# Substitutions in a nanobody against a bacterial STAS domain-containing protein

The starting design is a 118-residue nanobody (VHH), modelled against a mostly helical face of a bacterial STAS domain-containing protein. All structures and binding outcomes described here are computed, and none is measured.

Target sequence: MTLRIVKISDGARTVLKLSGRIQARDIEKLREQMDGLIRGTVLDLQEVTLVDVEVVRFLGLCEAAGVELAHCSPYIREWLFREQVAGEES

Starting design: EVQLVESGGGLVQPGRSLTLSCAASGFTIRNRIMGWYRQAPGKQRELVAAIDLDLTLYADSVKGRFTISRDNAKNSIYLQMNSLRPEDTALYYCAAIERGPDGNSAYWGQGTQVTVSS

Co-folded model of the target and the binder:
Amino acid sequence: MTLRIVKISDGARTVLKLSGRIQARDIEKLREQMDGLIRGTVLDLQEVTLVDVEVVRFLGLCEAAGVELAHCSPYIREWLFREQVAGEES
Amino acid sequence: EVQLVESGGGLVQPGRSLTLSCAASGFTIRNRIMGWYRQAPGKQRELVAAIDLDLTLYADSVKGRFTISRDNAKNSIYLQMNSLRPEDTALYYCAAIERGPDGNSAYWGQGTQVTVSS
């Protein structure tokens, strides 16, 4: 199961549709696809099956920077929140 | 009381460098998402750089010229700005991101002015 990225622009927004497993080594590939597009960029997670913890932190960083996370599962949402809380408690 | 205090802004010539600093108090920055944002007159506030642990993200307009860094012992983040251009002129804000169950919010500093002009 390998990460696939489909980039779709609709004039005002750019959507990166992500499919499969996102691994820590895929972060640079995502970063390259998002260059200069942070504002108005959507990461569509509908077809994402698995993510590594480093990817969860990267998705959180993207969202904080202004990237929208679409179809983010409750599992990933909860993990994003827990990663912040765990860090604050350390 | 949460506070973020930016410093290091000023007037510089194009091509020169500046280092911005942001000191946080009332919370520790360790494992928290921190960022630099900027707002030029008549423009919307935009991301410049963000950092979480070792992960960084840069706006395309500053990539390769600006570097965000963090010093947990000093509870501070920095922005090294090289090869400054007139387009970099803006009020630069430090931000700390707070994730809540109902969404994200941010703590903002007061800003430090950077003006790049010949």
């Amino acid at each position: 199961m390998t990460l696939r990225i489909v980039k779709i622009s609709d004039g005002a927004r750019t959507v990166l549709k992500l499919s499969g497993r996102i691994q820590a080594r895929d972060i640079e590939k995502l970063r390259e696809q998002m260059d200069g597009l942070i504002r108005g960029t959507v990461l569509d997670l509908q077809e994402v099956t698995l993510v590594d913890v480093e990817v969860v932190r990267f998705l959180g960083l993207c969202e904080a920077a202004g990237v929208e996370l679409a179809h983010c599962s409750p599992y990933i949402r909860e993990w994003l929140f827990r990663e912040q809380v765990a860090g604050e408690e350390s | 009381e949460v506070q973020l205090v930016e410093s290091g802004g000023g007037l510089v010539q194009p091509g020169r460098s500046l280092t911005l600093s942001c000191a946080a108090s009332g919370f520790t920055i360790r494992n928290r998402i921190m960022g630099w944002y900027r707002q030029a007159p008549g423009k919307q506030r935009e991301l410049v750089a963000a950092i979480d642990l070792d992960l960084t993200l840069y706006a395309d307009s500053v990539k390769g010229r600006f570097t965000i860094s963090r010093d947990n012992a000093k509870n501070s983040i920095y922005l090294q700005m090289n090869s400054l251009r007139p387009e970099d002129t803006a009020l630069y804000y430090c931000a700390a991101i707070e994730r809540g169950p109902d969404g994200n919010s941010a703590y903002w500093g007061q800003g430090t002015q950077v003006t790049v002009s010949s």

Numbering runs sequentially along each chain and follows no antibody scheme. In the binder's CDR2, D52 forms a salt bridge with target R57, while L53, L55 and L57 together cover target I38, R57, F58, L61 and C62. In CDR1, I33 lies against target G60, L61 and A64, and R32 pairs with target E88. In CDR3, I97 rests on target A64, and R99 forms a salt bridge with target E63 along with hydrogen bonds nearby. The framework contributes too, with Y37 hydrogen-bonded to the backbone of target A64 and L47 against target I38 and A65.

## Step 1: D102R

Binder D102 sits in CDR3 and makes no lasting contact with the target. Arginine reverses its charge. The predicted change in binding is essentially none, and the starting design stays.

R102 finds no steady partner either, which probably explains why the charge matters so little. Elsewhere, binder L47 loses its contact with target I38 at no evident cost.

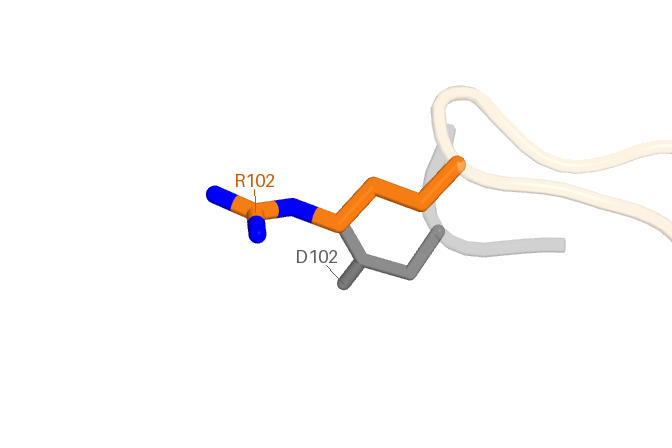
D102R, with the old binder laid onto the new pose, the old side chain gray and the new one orange; target residues, blue in close-ups, are too distant to appear here. Here and below, any dashes link polar atoms that lie close in one sampled model; only those that persist from model to model count as bonds in the text.

## Step 2: L57W

Binder L57, in CDR2, nestles among target I38, F58, L61 and C62. With tryptophan in its place, the modelled interface is likely worse than that of the best design so far, and leucine stays.

The variant has no reliable pose, so its contacts cannot be read. A plausible inference is that the indole ring fits poorly in a space that suits leucine.

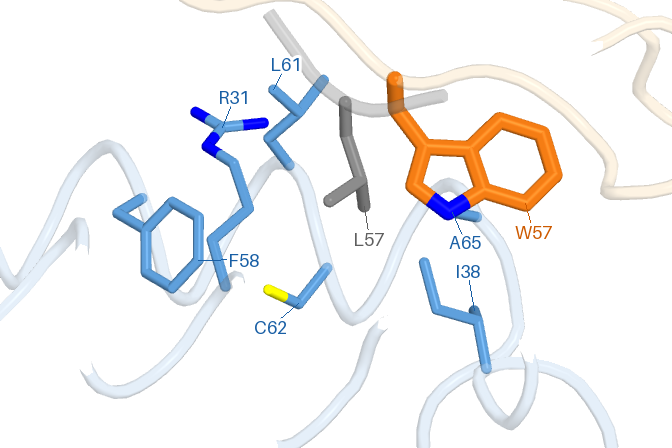
L57W with target R31, I38, F58, L61, C62 and A65.

## Step 3: I51V

Binder I51, in CDR2, only grazes target L61. Were the binder to take on valine here, its predicted binding would be about the same, so the substitution is not carried forward.

V51 grazes the same leucine, and the contact between binder L47 and target I38 drops out. The methyl group that is removed seems to contribute little to the interface.

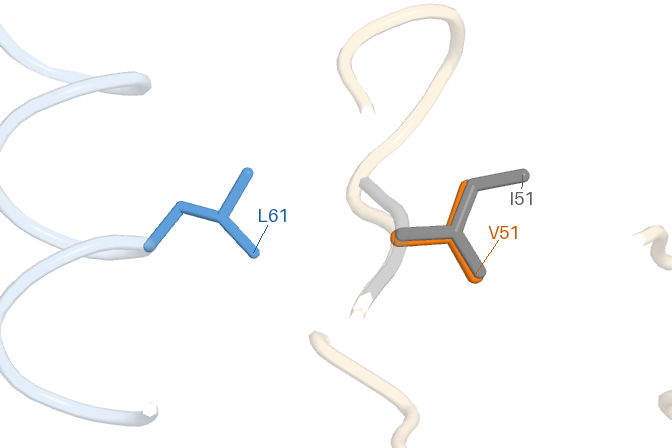
I51V with target L61.

## Step 4: A106H

Binder A106, late in CDR3, has no stable contact with the target. With histidine there, the design is predicted to bind more strongly than the best design so far, and A106H is carried forward.

H106 has no stable target contact either, but other contacts shift. Binder N104 gains hydrogen bonds to the backbone of target E63 and A64, and binder R99 now lies against A64. In the framework, Y37 loses its hydrogen bond to target A64 and L47 leaves target I38. Histidine may act indirectly, favoring a CDR3 shape that meets the target helix more closely.

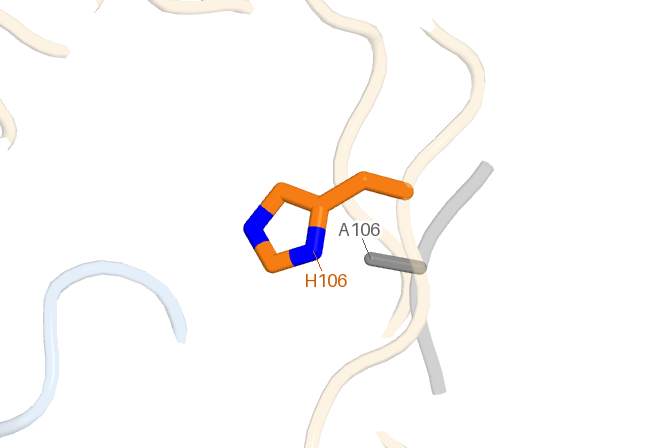
A106H, with no target residue near enough to be drawn.

## Step 5: G100R

Binder G100, in CDR3, makes no consistent target contact, and arginine gives it a long, charged side chain. The computed change in binding is an increase, so G100R joins A106H.

R100 has no consistent partner, and the contacts do not explain the gain. Replacing glycine may limit the loop's flexibility, but that is conjecture.

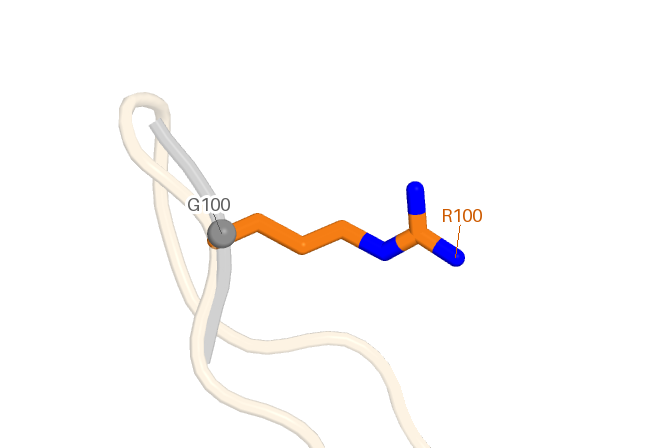
G100R, with no target residue within drawing range.

## Step 6: D52Y

Binder D52, in CDR2, forms a salt bridge with target R57 and at this stage also touches target L61. With tyrosine, the modelled interface is likely better than that of the best design so far. D52Y is kept along with G100R and A106H.

Y52 gives up the salt bridge and lies against both R57 and L61 of the target. An aromatic ring can pair favorably with arginine while covering a neighboring leucine, and that broad contact may be worth more here than the charge pair.

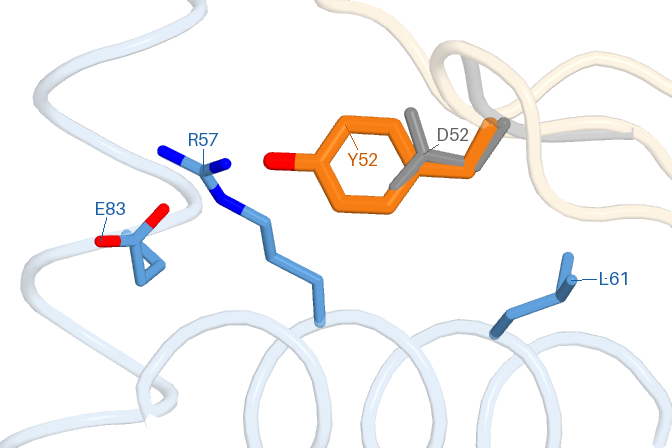
D52Y with target R57, L61 and E83.

## Step 7: R99Y

Binder R99, in CDR3, lies along target G60, E63, A64, L80 and Q84. It forms a salt bridge with E63 and hydrogen bonds to the backbone of G60 and L80, while its own backbone bonds to Q84. Were it to become tyrosine, the expected result would be a large loss of binding, so arginine stays.

Y99 hydrogen-bonds to target E63 and R77 and touches L80, but the salt bridge and backbone bonds are gone, as are the hydrogen bonds from binder N104. Binder R32 gains a salt bridge with target E88, and binder P101 meets target F81. These additions apparently cannot replace the network around arginine.

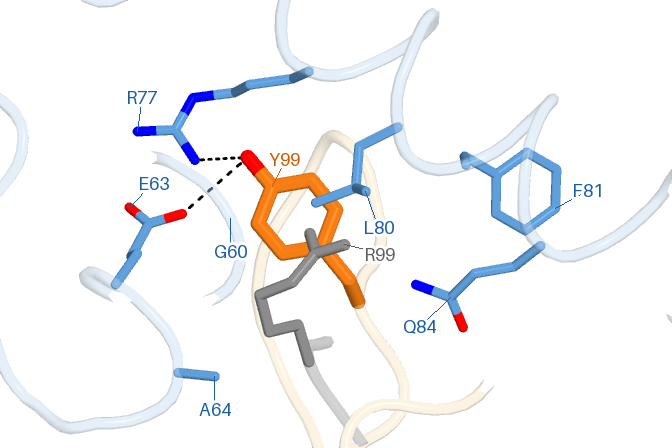
R99Y with target G60, E63, A64, R77, L80, F81 and Q84.

## Step 8: L53I

Binder L53, in CDR2, leans on target R57. With isoleucine, the design is comparable in predicted binding to the best design so far, and the substitution is not adopted.

I53 keeps the same contact. The position seems to accept either branching pattern in a nonpolar side chain of this size.

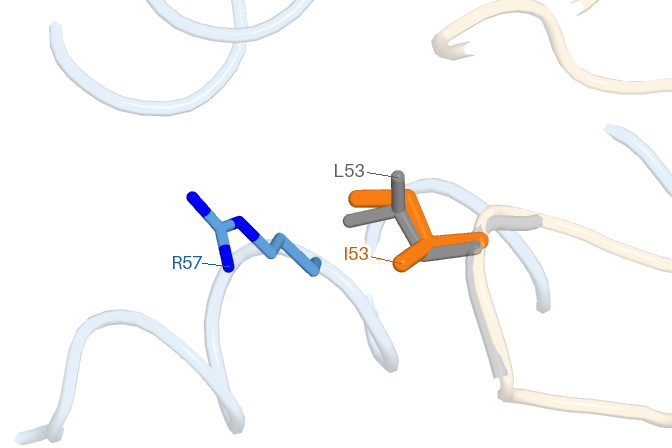
L53I with target R57.

## Step 9: I97V

Binder I97, at the start of CDR3, rests on target A64, and valine shortens it by one carbon. The predicted change in binding is a large decrease, so isoleucine remains.

V97 still touches target A64, but binder R99 no longer fits snugly against target G60, E63 and A64. Binder P101 gains a contact with target F81. The extra carbon of isoleucine may help seat the loop so that R99 lies close to the helix.

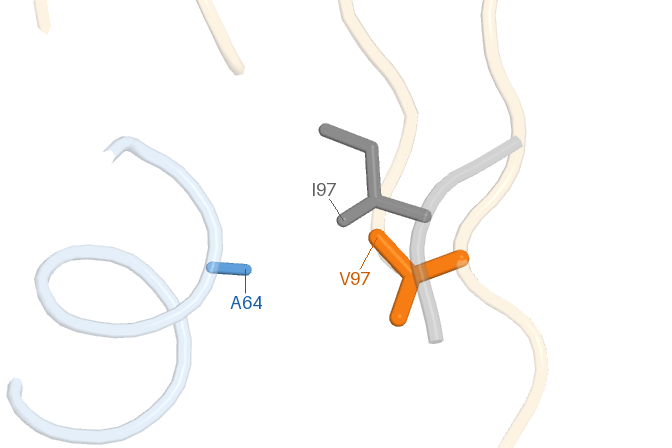
I97V with target A64.

## Step 10: Y52I

Binder Y52 covers target R57 and L61. With isoleucine there, the modelled interface is likely far worse than that of the best design so far, and tyrosine is retained.

I52 touches target L61 but no longer R57. Binder R99 loosens against target E63 and A64, and binder N104 loses its hydrogen bond to A64, although binder R32 gains a salt bridge with target E88. Both aspartate and tyrosine engage target R57, which suggests that this position needs to reach the arginine and that hydrophobicity alone is insufficient.

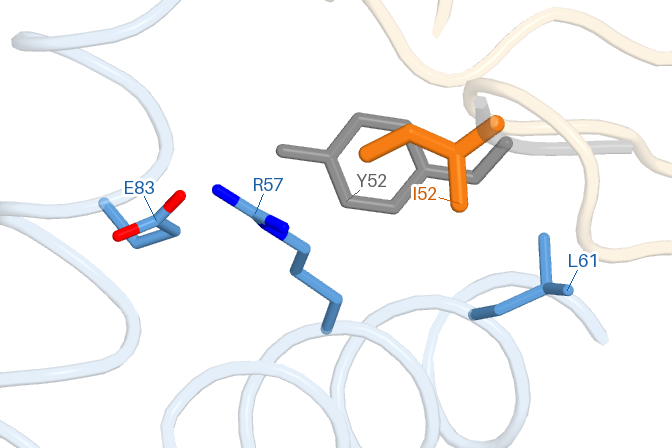
Y52I with target R57, L61 and E83.

## Step 11: A50L

Binder A50, in CDR2, makes only glancing contact with target L61. Were the binder to take on leucine, the predicted result would be a loss of binding, so alanine stays.

L50 reaches target L61, A64 and A65, but binder R99 loses close contact with target G60, E63 and A64. The added bulk may prop the surfaces apart, gaining local contact at the expense of more valuable contact in CDR3.

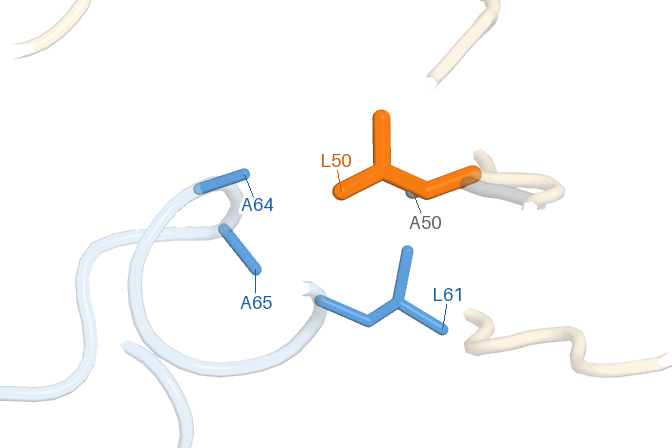
A50L with target L61, A64 and A65.

## Step 12: L57H

Binder L57 now sits against target F58, L61 and C62. With histidine, the design is expected to bind far more weakly than the best design so far, and the substitution is dropped.

The modelled pose is too uncertain to assign contacts. A polar imidazole ring is probably a poor match for this nonpolar patch, where its nitrogens would find few hydrogen-bond partners.

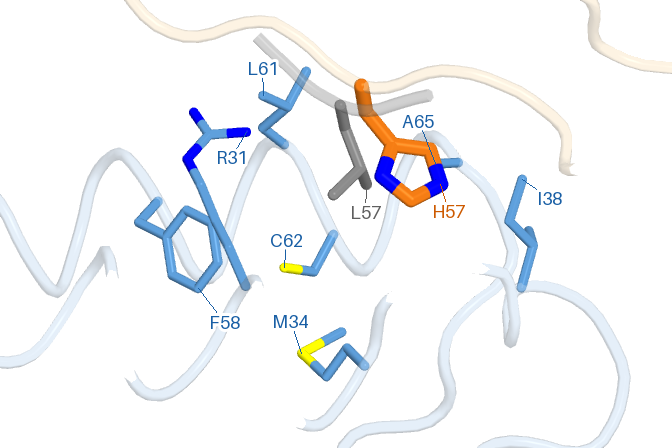
L57H with target R31, M34, I38, F58, L61, C62 and A65.

## Step 13: R99K

Binder R99 pairs with target E63 and hydrogen-bonds to target G60, L80 and Q84. Lysine offers the same charge on a different end group. The computed change in binding is a large decrease, and arginine is kept.

K99 only brushes target E63 and Q84. Binder N104 loses its hydrogen bond to target E63 and its close fit against A64, and binder R32 leaves target E88. Taken with R99Y, this suggests that neither charge nor bulk is enough. The site appears to need arginine's reach and its flat guanidinium group, which donates hydrogen bonds in several directions.

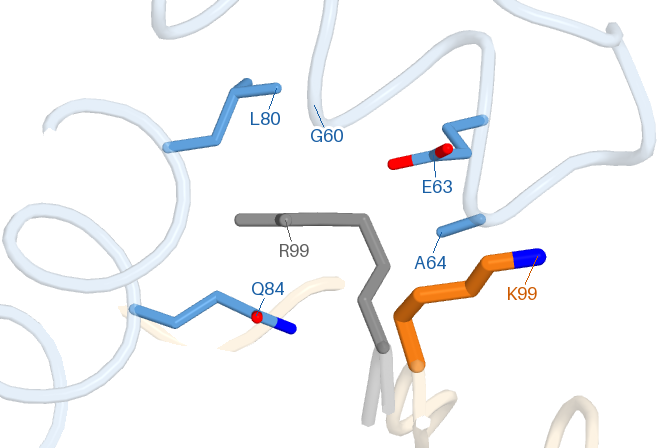
R99K with target G60, E63, A64, L80 and Q84.

## Step 14: Y58K

Binder Y58, in CDR2, lightly touches target I38. With lysine, the modelled interface is likely on a par with that of the best design so far, which stays unchanged.

K58 skims target G36 and I38. The position probably lies too near the rim for the exchange of a ring for a charge to matter.

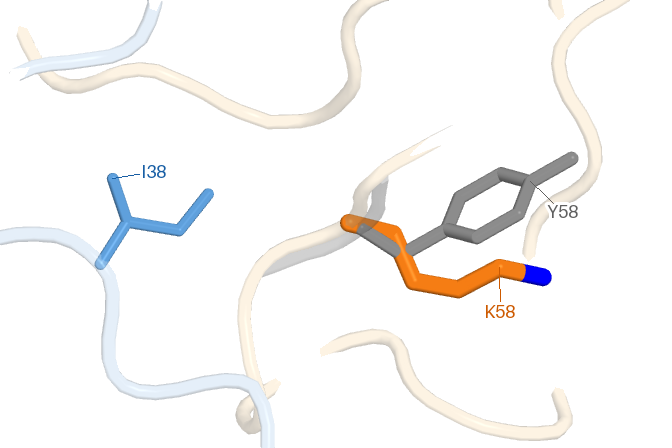
Y58K with target I38.

## Step 15: L57Y

Binder L57 occupies the patch formed by target F58, L61 and C62. Were it to become tyrosine, the predicted result would be a large loss of binding, so leucine is retained.

Y57 leaves that patch and rests on target I38. Binder R99 and N104 also lose their contacts with target A64. Tryptophan, histidine and tyrosine all do worse here despite their differing polarity, which points to shape: a compact aliphatic side chain seems to fit where these rigid rings do not.

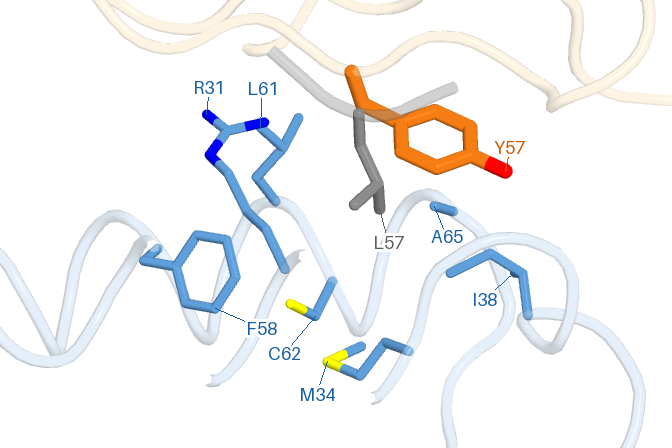
L57Y with target R31, M34, I38, F58, L61, C62 and A65.

## Step 16: A59T

Binder A59, in CDR2, is in faint contact with the target loop residues G36 and I38. With threonine, the design is predicted to bind about as well as the best design so far, and alanine stays.

T59 touches the same residues just as faintly. There appears to be room for a slightly larger, polar side chain, but little for it to gain.

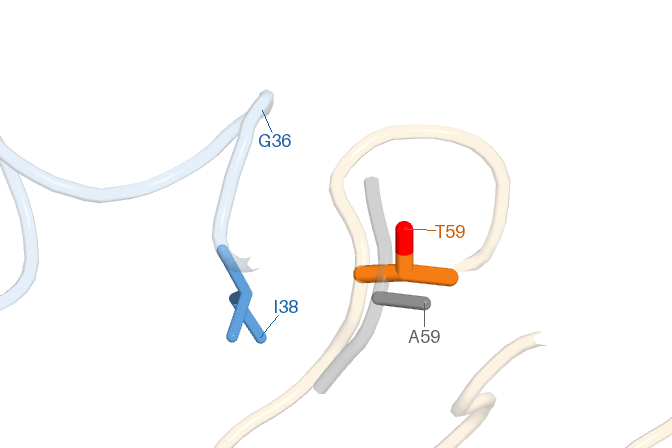
A59T with target G36 and I38.

## The design with D52Y, G100R and A106H

The best design overall carries D52Y, G100R and A106H. It is predicted to bind far better than the starting design, and its interface is modelled with confidence.

Final design: EVQLVESGGGLVQPGRSLTLSCAASGFTIRNRIMGWYRQAPGKQRELVAAIYLDLTLYADSVKGRFTISRDNAKNSIYLQMNSLRPEDTALYYCAAIERRPDGNSHYWGQGTQVTVSS

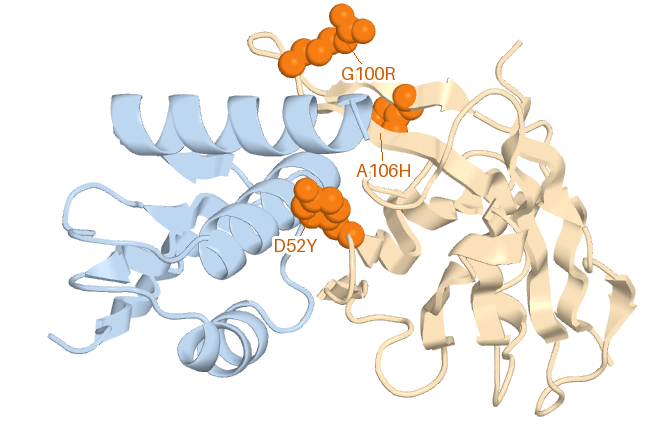
The whole final complex, with the target pale blue, the binder pale orange and the side chains from D52Y, G100R and A106H as orange spheres.

## What this target wants from a binder

The predictions favor a binder that holds the target helix from R57 to A65 with both CDR2 and CDR3. In CDR2, they favor tyrosine at position 52, spanning target R57 and L61, and leucine at position 57, against target F58, L61 and C62. In CDR3, they favor arginine at position 99 for target E63 and the nearby backbone, supported by isoleucine at 97 and accompanied by hydrogen bonds from N104. Binder R100 and H106 also help in the models without steady target contact, perhaps by shaping the loop.

The predictions argue against rings at binder position 57, lysine or tyrosine at 99, isoleucine at 52, a shorter side chain at 97 and added bulk at 50. Many of these loosen the contacts at binder position 99 even when made elsewhere, so each substitution is best judged across the whole interface. The substitutions tried at binder positions 51, 53, 58, 59 and 102 leave predicted binding about the same.